# Tuning an antibody Fv against an ArsR family regulator

The target, an ArsR family transcriptional regulator from Euryarchaeota: MYFAIPDSAKDVLEALVEKDGISSRSIAEKINMPDRTVRYALKILKSRDLVIMKIILGDTRKRIYTVNREVLENDRKLYKSRL

The starting Fv, numbered sequentially along each chain: VH: DVQLQESGPSLVKPSQTLSLTCSVTGDPVRFRRFSWIRKFPGNRLEYMGFVDFFGVTYYNPSLKSRISITRDTSKNQYYLDLNSVTTEDTATYYCANNQFAYWGQGTLVTVSA VL: DIVLTQSPATLSVTPGNSVSLSCRASQSVLLELHWYQQKSHESPRLLIKYASVRESGIPSRFSGSGSGTDFTLSINSVETEDFGMYFCQQGMTNPKTFGGGTKLEIK

Predicted starting complex, target first:
Amino acid sequence: MYFAIPDSAKDVLEALVEKDGISSRSIAEKINMPDRTVRYALKILKSRDLVIMKIILGDTRKRIYTVNREVLENDRKLYKSRL
Amino acid sequence: DVQLQESGPSLVKPSQTLSLTCSVTGDPVRFRRFSWIRKFPGNRLEYMGFVDFFGVTYYNPSLKSRISITRDTSKNQYYLDLNSVTTEDTATYYCANNQFAYWGQGTLVTVSA
Amino acid sequence: DIVLTQSPATLSVTPGNSVSLSCRASQSVLLELHWYQQKSHESPRLLIKYASVRESGIPSRFSGSGSGTDFTLSINSVETEDFGMYFCQQGMTNPKTFGGGTKLEIK
Repeated sequence: MYFAIPDSAKDVLEALVEKDGISSRSIAEKINMPDRTVRYALKILKSRDLVIMKIILGDTRKRIYTVNREVLENDRKLYKSRL
Repeated sequence: DVQLQESGPSLVKPSQTLSLTCSVTGDPVRFRRFSWIRKFPGNRLEYMGFVDFFGVTYYNPSLKSRISITRDTSKNQYYLDLNSVTTEDTATYYCANNQFAYWGQGTLVTVSA
Repeated sequence: DIVLTQSPATLSVTPGNSVSLSCRASQSVLLELHWYQQKSHESPRLLIKYASVRESGIPSRFSGSGSGTDFTLSINSVETEDFGMYFCQQGMTNPKTFGGGTKLEIK
């Protein structure tokens, strides 16, 4: 699961662990990754429940992303036990 | 601002364990993934594996479980052990961070009787 | 494993001319393709990440293009400091793999 994601998704995940609760554009700027690559990476991370999308009140179109730390920790332990 | 430097023996005998250290200085490394890569004579590069900030490891199956990557985050050091080496393991060994934006200088390890 | 095939193996060029280096993947790597330069006795240097994004400090004469399986590194007006080896690398699947390299040399 964790090891089956591309490097772009891993880099986005690591960026969010460092600075949680930021937009896809902020991620793209932080790690110098194309916007479309960041959005693709976030789609992968959401589909694996590693990242949660939240909508900020006031501007209902502003999306931020946070790490699902419980899922990340469980996936990491499960994979390590298979090695 | 991140600097990596490999260290360890330059000569190892067949059947022994090759042990290398990657020392990291500069910016914080706790949120980074660190990899070992080697370059054989003839310019062929081989990805060996990584350890991430959670301590999770990945090893290239080509190394047939001879590889171990560990870390000591209090020392900002990352370690490579390669067991049961042969002359085919003669290469320049590099450590690199995620996205391979920062590489160490490389250390040539020769495996010879 | 995803095989990356670089061509040509050697590219001879007169400084000031422009060149293109090819990297082809055995299956799609989407945009997870990166380019490195390695000069004699030096470590690899990241030039282009995610097919087209220049790394900080890389001159604008370097550019990358492509997606999926076909990728190109372009160097406009080659300078003498550009001679050396160039490698592509895919980050789509583990194990990460590198191309066999293209040697850029003076004509």

Every structure and binding outcome here is a prediction, and nothing was measured.

## Candidate 1

What do light Leu30→Ile, Leu31→Phe and Tyr50→Asp do to the parent, the best design so far?

Result: Computed binding goes down. In CDR-L1, Ile30 still touches target Tyr40, while Phe31 leaves target Arg36 for Thr37 and Tyr40. In CDR-L2, Asp50 hydrogen-bonds to target Arg36 and Thr37 but gives up the ring's contacts with Ser8, Asp11 and Met33, possibly a poor trade. The parent stays.

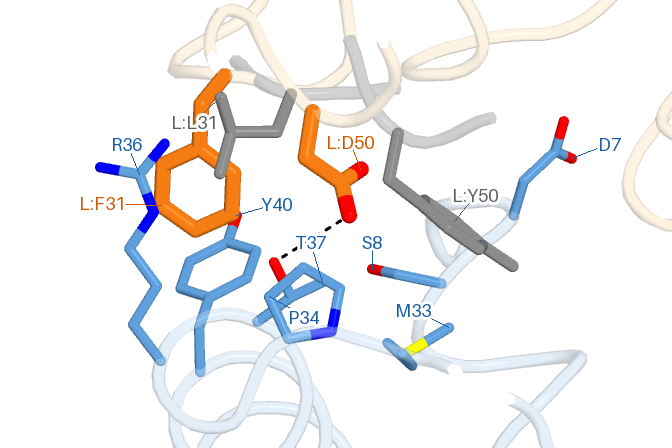
Light Tyr50→Asp and Leu31→Phe near target Met33, Arg36 and Thr37, with old side chains gray, new ones orange and target residues blue. Only one of the repeated predictions is pictured each time, with dashes for its possible hydrogen bonds; some don't hold up in repeat predictions, and the text doesn't count them.

## Candidate 2

How does heavy Asp52→Tyr fare with light Tyr50→Arg, Arg54→Lys and Gly91→Leu?

Result: It ranks far lower, with no reliable pose. In the parent, Asp52 in CDR-H2 hydrogen-bonds to target Tyr2, and Gly91 in CDR-L3 bonds backbone to backbone with target Asp7. Larger residues may crowd these close approaches.

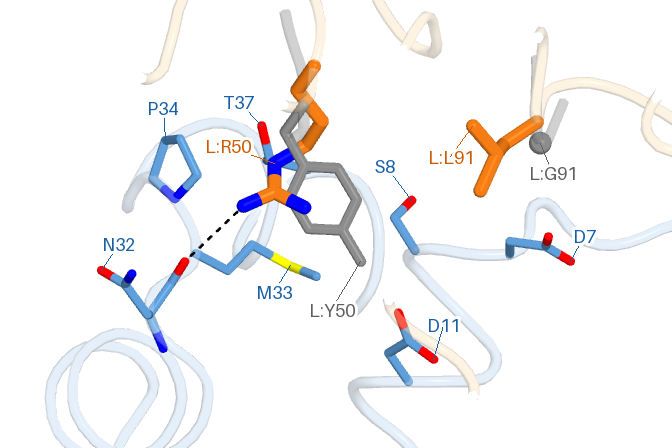
Light Tyr50→Arg and Gly91→Leu near target Asp7, Asp11 and Met33.

## Candidate 3

What about heavy Gly55→Ser with light Leu30→Gly, Lys49→Gly and Tyr50→Ser?

Result: Computed binding drops sharply, and placement is uncertain. The light swaps strip away side chains that rested on target Tyr40, Asn32 and Met33–Pro34, probably leaving too little contact surface.

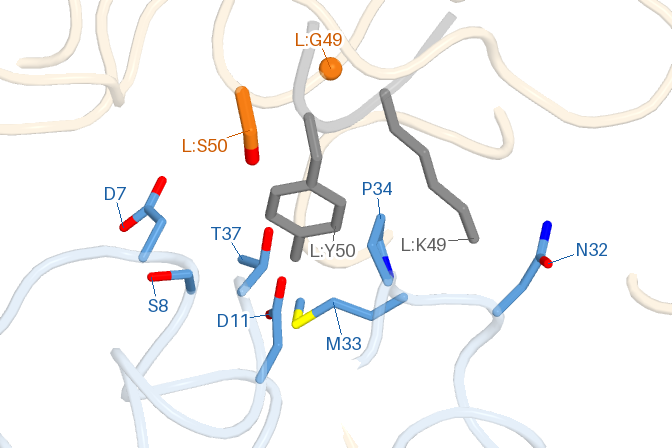
Light Tyr50→Ser and Lys49→Gly near target Asn32, Met33 and Pro34.

## Candidate 4

Where do heavy Phe54→Leu, Tyr58→Arg and Asn98→Phe plus light Gly91→Ile rank?

Result: Far lower, without a dependable pose. The parent's CDR-H2 lays Phe54 against target Leu72 and Arg76, and Tyr58 against target Phe3. Losing those rings may hurt, as may added bulk at light 91.

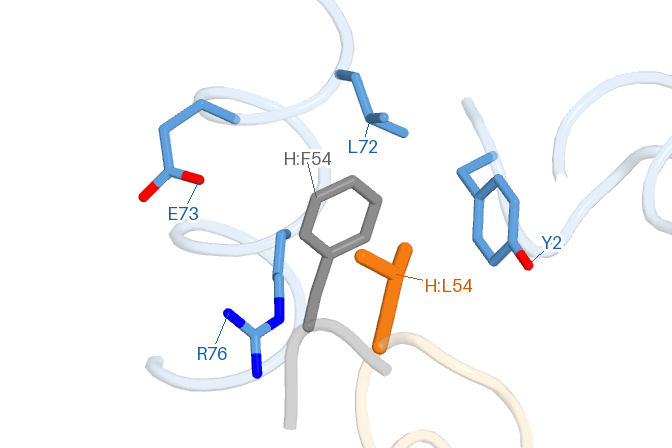
Heavy Phe54→Leu near target Leu72 and Arg76.

## Candidate 5

What follows from heavy Tyr58→Phe with light Tyr50→Pro, Val53→Gly and Lys96→Phe?

Result: Computed binding falls steeply, and no pose is convincing. Tyr50 and Val53 had covered target Pro34. Lys96, in CDR-L3, had formed a salt bridge with target Asp7, which uncharged phenylalanine cannot do.

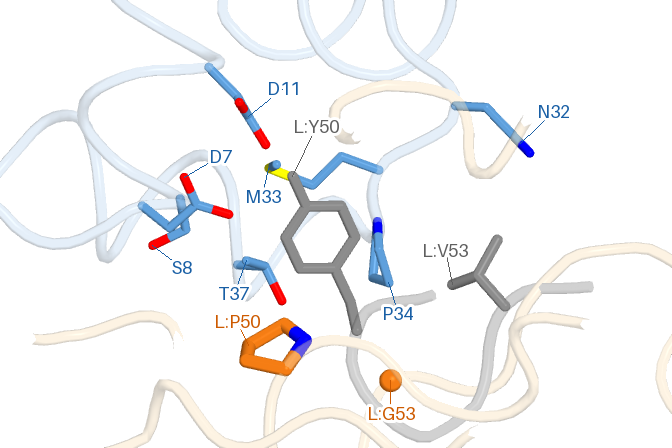
Light Tyr50→Pro and Val53→Gly near target Met33 and Pro34.

## Candidate 6

How do heavy Asp52→Ile and light Glu32→Arg and Gly91→Ala compare?

Result: They rank much lower, with the pose unresolved. Isoleucine cannot reproduce Asp52's hydrogen bond to target Tyr2, and long, positive arginine may fit poorly where Glu32 bonded to target Ser8.

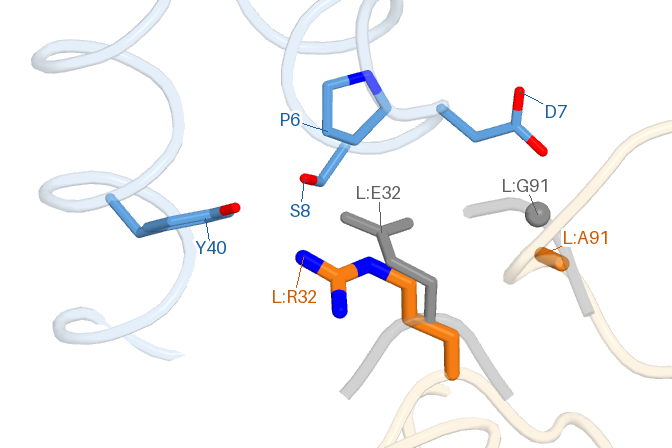
Light Glu32→Arg and Gly91→Ala near target Asp7 and Ser8.

## Candidate 7

What happens with heavy Phe50→Arg, Phe54→Glu and Gln99→Arg plus light Lys96→His?

Result: Computed binding goes far down, leaving no trustworthy pose. Charges replace rings that lay against target Phe3 and Leu72, likely a mismatch for these nonpolar partners. Mostly neutral histidine is also a doubtful partner for target Asp7.

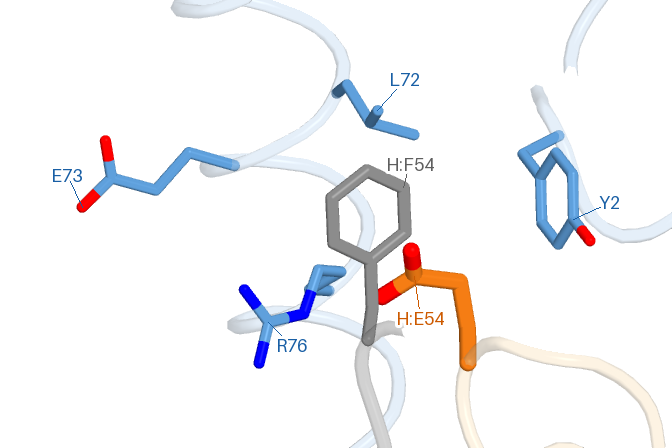
Heavy Phe54→Glu near target Leu72, Glu73 and Arg76.

## Candidate 8

What comes of heavy Phe31→Tyr, Arg33→Pro and Phe54→Glu with light Leu30→Met?

Result: The candidate ranks lower. The pose shifts, and CDR-H1 loses Phe31's contact with target Val17 and Arg33's salt bridges to target Asp11 and Glu14. Glu54 pairs with target Arg76 but sits near the like-charged Glu73, perhaps offsetting the gain.

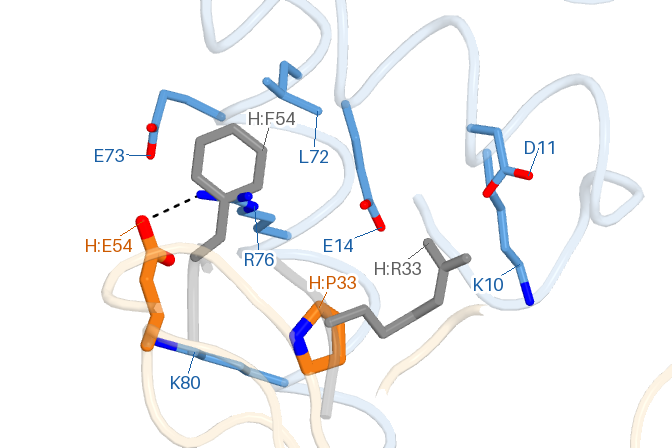
Heavy Phe54→Glu and Arg33→Pro near target Asp11, Glu14, Glu73 and Arg76.

## Candidate 9

What do heavy Arg32→Lys and Gln99→Ser do alongside light Asn94→Asp?

Result: Computed binding goes up. In CDR-L3, Asp94 trades a hydrogen bond to target Phe3's backbone for a salt bridge with Lys10. That may explain the rise, although target Asp7 is close and heavy Asp52 loses its bond to target Tyr2. Neither new heavy residue makes steady contact. All three swaps enter the parent.

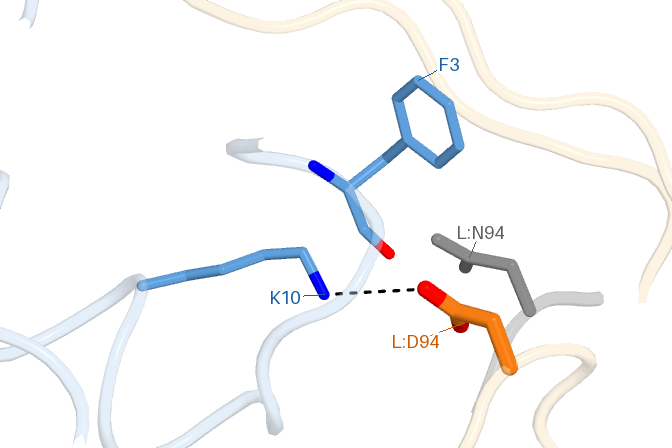
Light Asn94→Asp near target Phe3 and Lys10.

## Candidate 10

How does heavy Arg33→Asn fare with light Tyr50→Ser and Asp94→Glu?

Result: It ranks far below the new parent. Glu94 preserves the bridge to target Lys10, so the other swaps are likelier causes. Asn33 hydrogen-bonds to target Tyr2 and Glu14 but forms no salt bridges, and Ser50 only grazes the target.

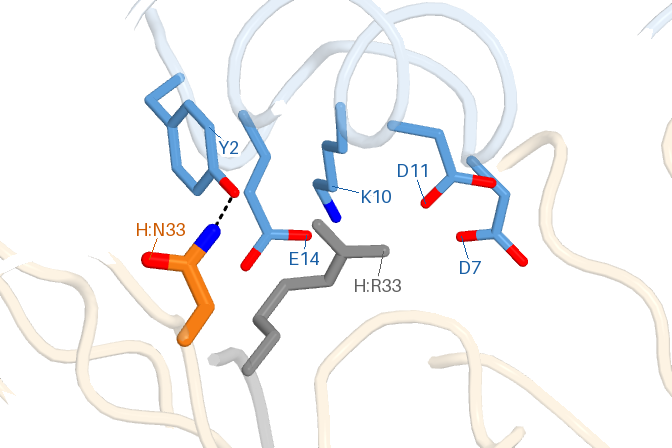
Heavy Arg33→Asn near target Tyr2, Asp11 and Glu14.

## Candidate 11

What about light Leu31→Ile, Gln89→Asn and Gly91→Tyr?

Result: Computed binding declines steeply. Tyr91 reaches target Asp11 but loses the backbone bond to Asp7. The pose moves, and light Leu30 leaves target Tyr40, suggesting that the new ring displaces the Fv.

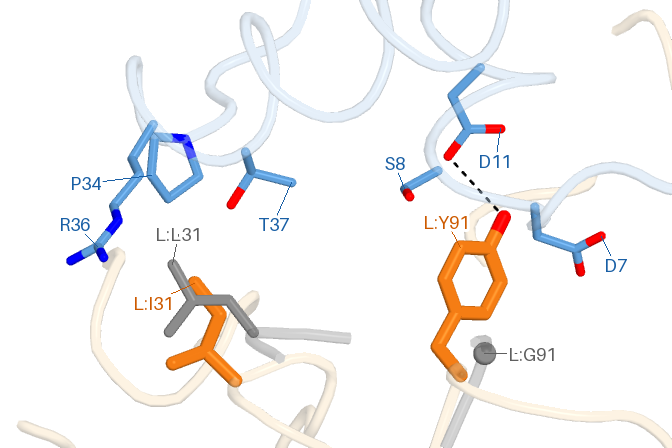
Light Gly91→Tyr and Leu31→Ile near target Asp7, Asp11 and Arg36.

## Candidate 12

Where do heavy Arg33→Ser and Phe54→Leu plus light Met92→Tyr rank?

Result: Lower than the parent. Leu54 keeps target Leu72 and Arg76 as partners, while Tyr92 only brushes target Pro6 and Tyr40. Ser33 offers a hydrogen bond to target Glu14 in place of arginine's salt bridges, plausibly the main cost.

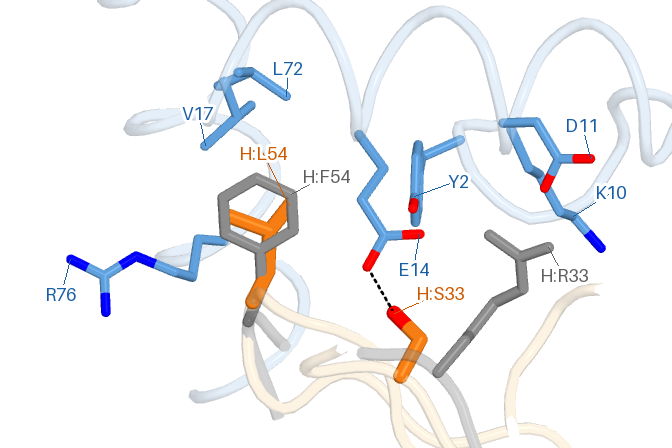
Heavy Phe54→Leu and Arg33→Ser near target Asp11, Glu14, Leu72 and Arg76.

## Candidate 13

What follows from heavy Phe31→Leu with light Leu31→Val and Glu32→His?

Result: This one ranks higher. His32 retains a hydrogen bond to target Ser8 and adds contact with Tyr40, while heavy Phe53 gains target Leu13. These gains may outweigh the contacts with target Val17 and Arg36 that the smaller residues give up. All three swaps carry forward.

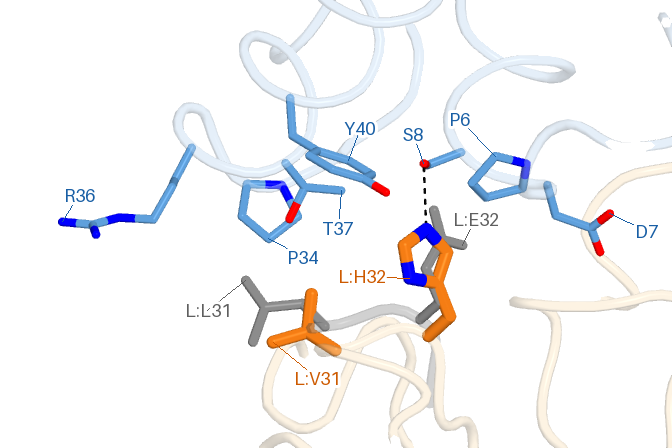
Light Glu32→His and Leu31→Val near target Ser8, Arg36 and Tyr40.

## Candidate 14

How do heavy Lys32→Arg, Phe50→Ile and Phe54→Ile compare when joined by light Tyr50→Ile?

Result: Computed binding plunges, and no credible pose emerges. The replaced rings had lain against target Lys10, Leu72, Arg76 and Met33–Pro34. Branched isoleucine may not supply the same broad surface.

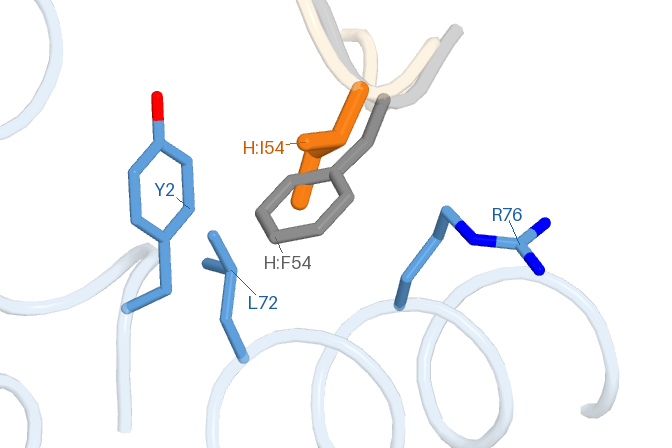
Heavy Phe54→Ile near target Leu72 and Arg76.

## Candidate 15

What happens with heavy Phe50→His, Phe53→Tyr and Phe54→Tyr?

Result: The candidate ranks much lower. His50 hardly reaches target Lys10, Tyr53 leaves target Leu13, Glu14, Val17 and Leu72, and Tyr54 keeps only target Arg76. Polar rings seem ill suited to this largely nonpolar patch.

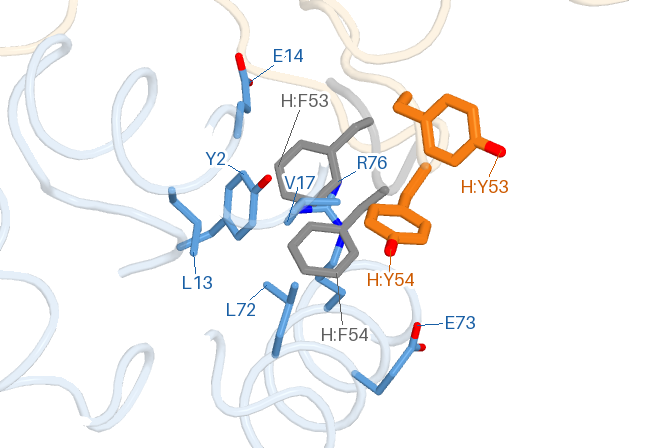
Heavy Phe54→Tyr and Phe53→Tyr near target Leu13, Val17, Leu72 and Arg76.

## Candidate 16

What comes of heavy Leu31→Gly with light Leu30→Tyr and Tyr50→Arg?

Result: Computed binding goes down heavily, with placement in doubt. Heavy Leu31 had made little contact, so suspicion falls on extra bulk beside target Tyr40 and the missing ring over target Met33 and Pro34.

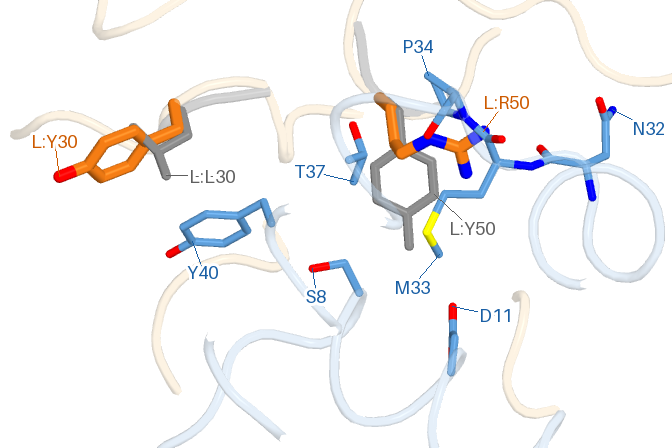
Light Tyr50→Arg and Leu30→Tyr, overlaid on the parent's pose, near target Met33, Pro34 and Tyr40.

## Candidate 17

What do heavy Val29→Ile, Asp52→Asn and Val56→Ile do with light Val31→Asn?

Result: Computed binding rises. Asn52 restores the hydrogen bond to target Tyr2, and the larger Ile56 touches target Phe3 as well as Tyr79. Light Asn31 hydrogen-bonds to target Thr37, which valine only grazed. Ile29 makes no steady contact. No swap can be credited alone, and all join the parent.

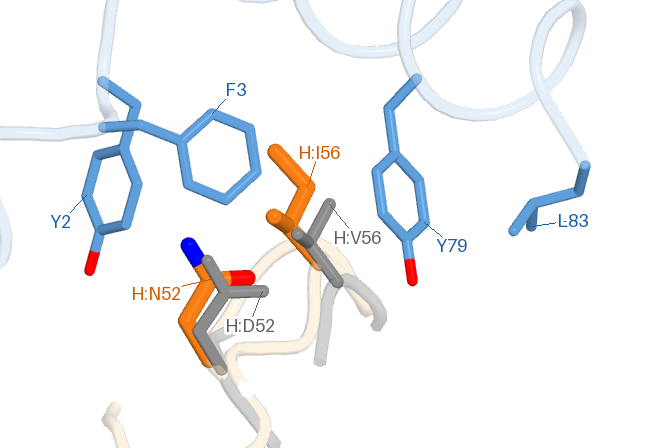
Heavy Val56→Ile and Asp52→Asn near target Tyr2, Phe3 and Tyr79.

## Candidate 18

How do heavy Arg33→Met and Asn98→Tyr fare with light Gly91→Ser?

Result: They rank far lower. Met33 still lies against target Lys10 and Glu14 but forms no salt bridges. In CDR-H3, Tyr98 bonds to target Asp7 instead of Asp11, while Ser91 keeps its backbone bond. The lost charge is a plausible cause, and the parent stands.

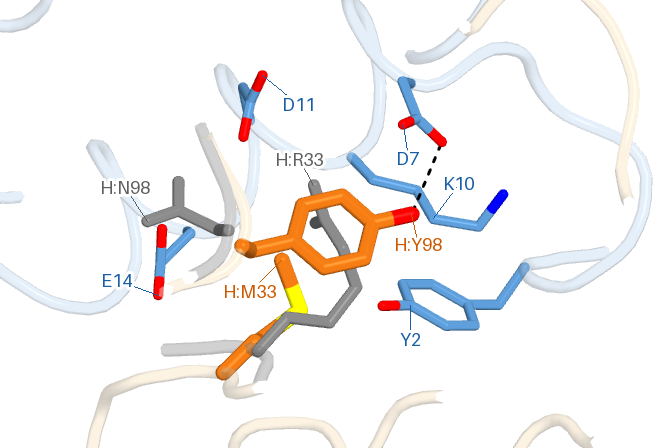
Heavy Arg33→Met and Asn98→Tyr near target Asp7, Asp11 and Glu14.

## What the target wants

Candidate 17 is the best design, ranking far higher than the start with a confidently predicted interface: VH: DVQLQESGPSLVKPSQTLSLTCSVTGDPIRLKRFSWIRKFPGNRLEYMGFVNFFGITYYNPSLKSRISITRDTSKNQYYLDLNSVTTEDTATYYCANNSFAYWGQGTLVTVSA VL: DIVLTQSPATLSVTPGNSVSLSCRASQSVLNHLHWYQQKSHESPRLLIKYASVRESGIPSRFSGSGSGTDFTLSINSVETEDFGMYFCQQGMTDPKTFGGGTKLEIK

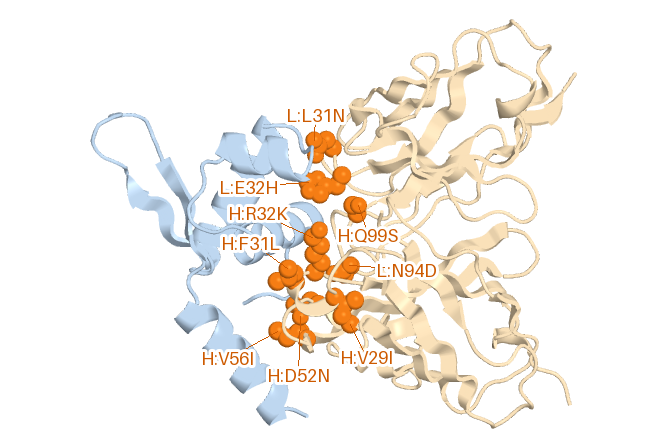
The final complex, with the target pale blue, the binder pale orange and side chains that differ from the start as orange spheres.

The predictions favor matched charges along the target's first helix: heavy Arg33 for Asp11 and Glu14, light Lys96 for Asp7, and light Asp94 for Lys10.

They also favor broad packing. Heavy Phe53 and Phe54 cover target Leu13, Val17, Leu72 and Arg76, heavy Phe50 meets target Tyr2 and Lys10, and heavy Ile56 meets target Phe3 and Tyr79. Light Tyr50 spans target Met33 and Pro34. Compact polar side chains complete the fit, with heavy Asn52 bonding to target Tyr2, light Asn31 to target Thr37 and light His32 to target Ser8.

The models argue against removing heavy Arg33's charge, replacing light Tyr50, enlarging light Gly91 or making the CDR-H2 phenylalanines polar. Because swaps always came in groups, each of these preferences remains an inference.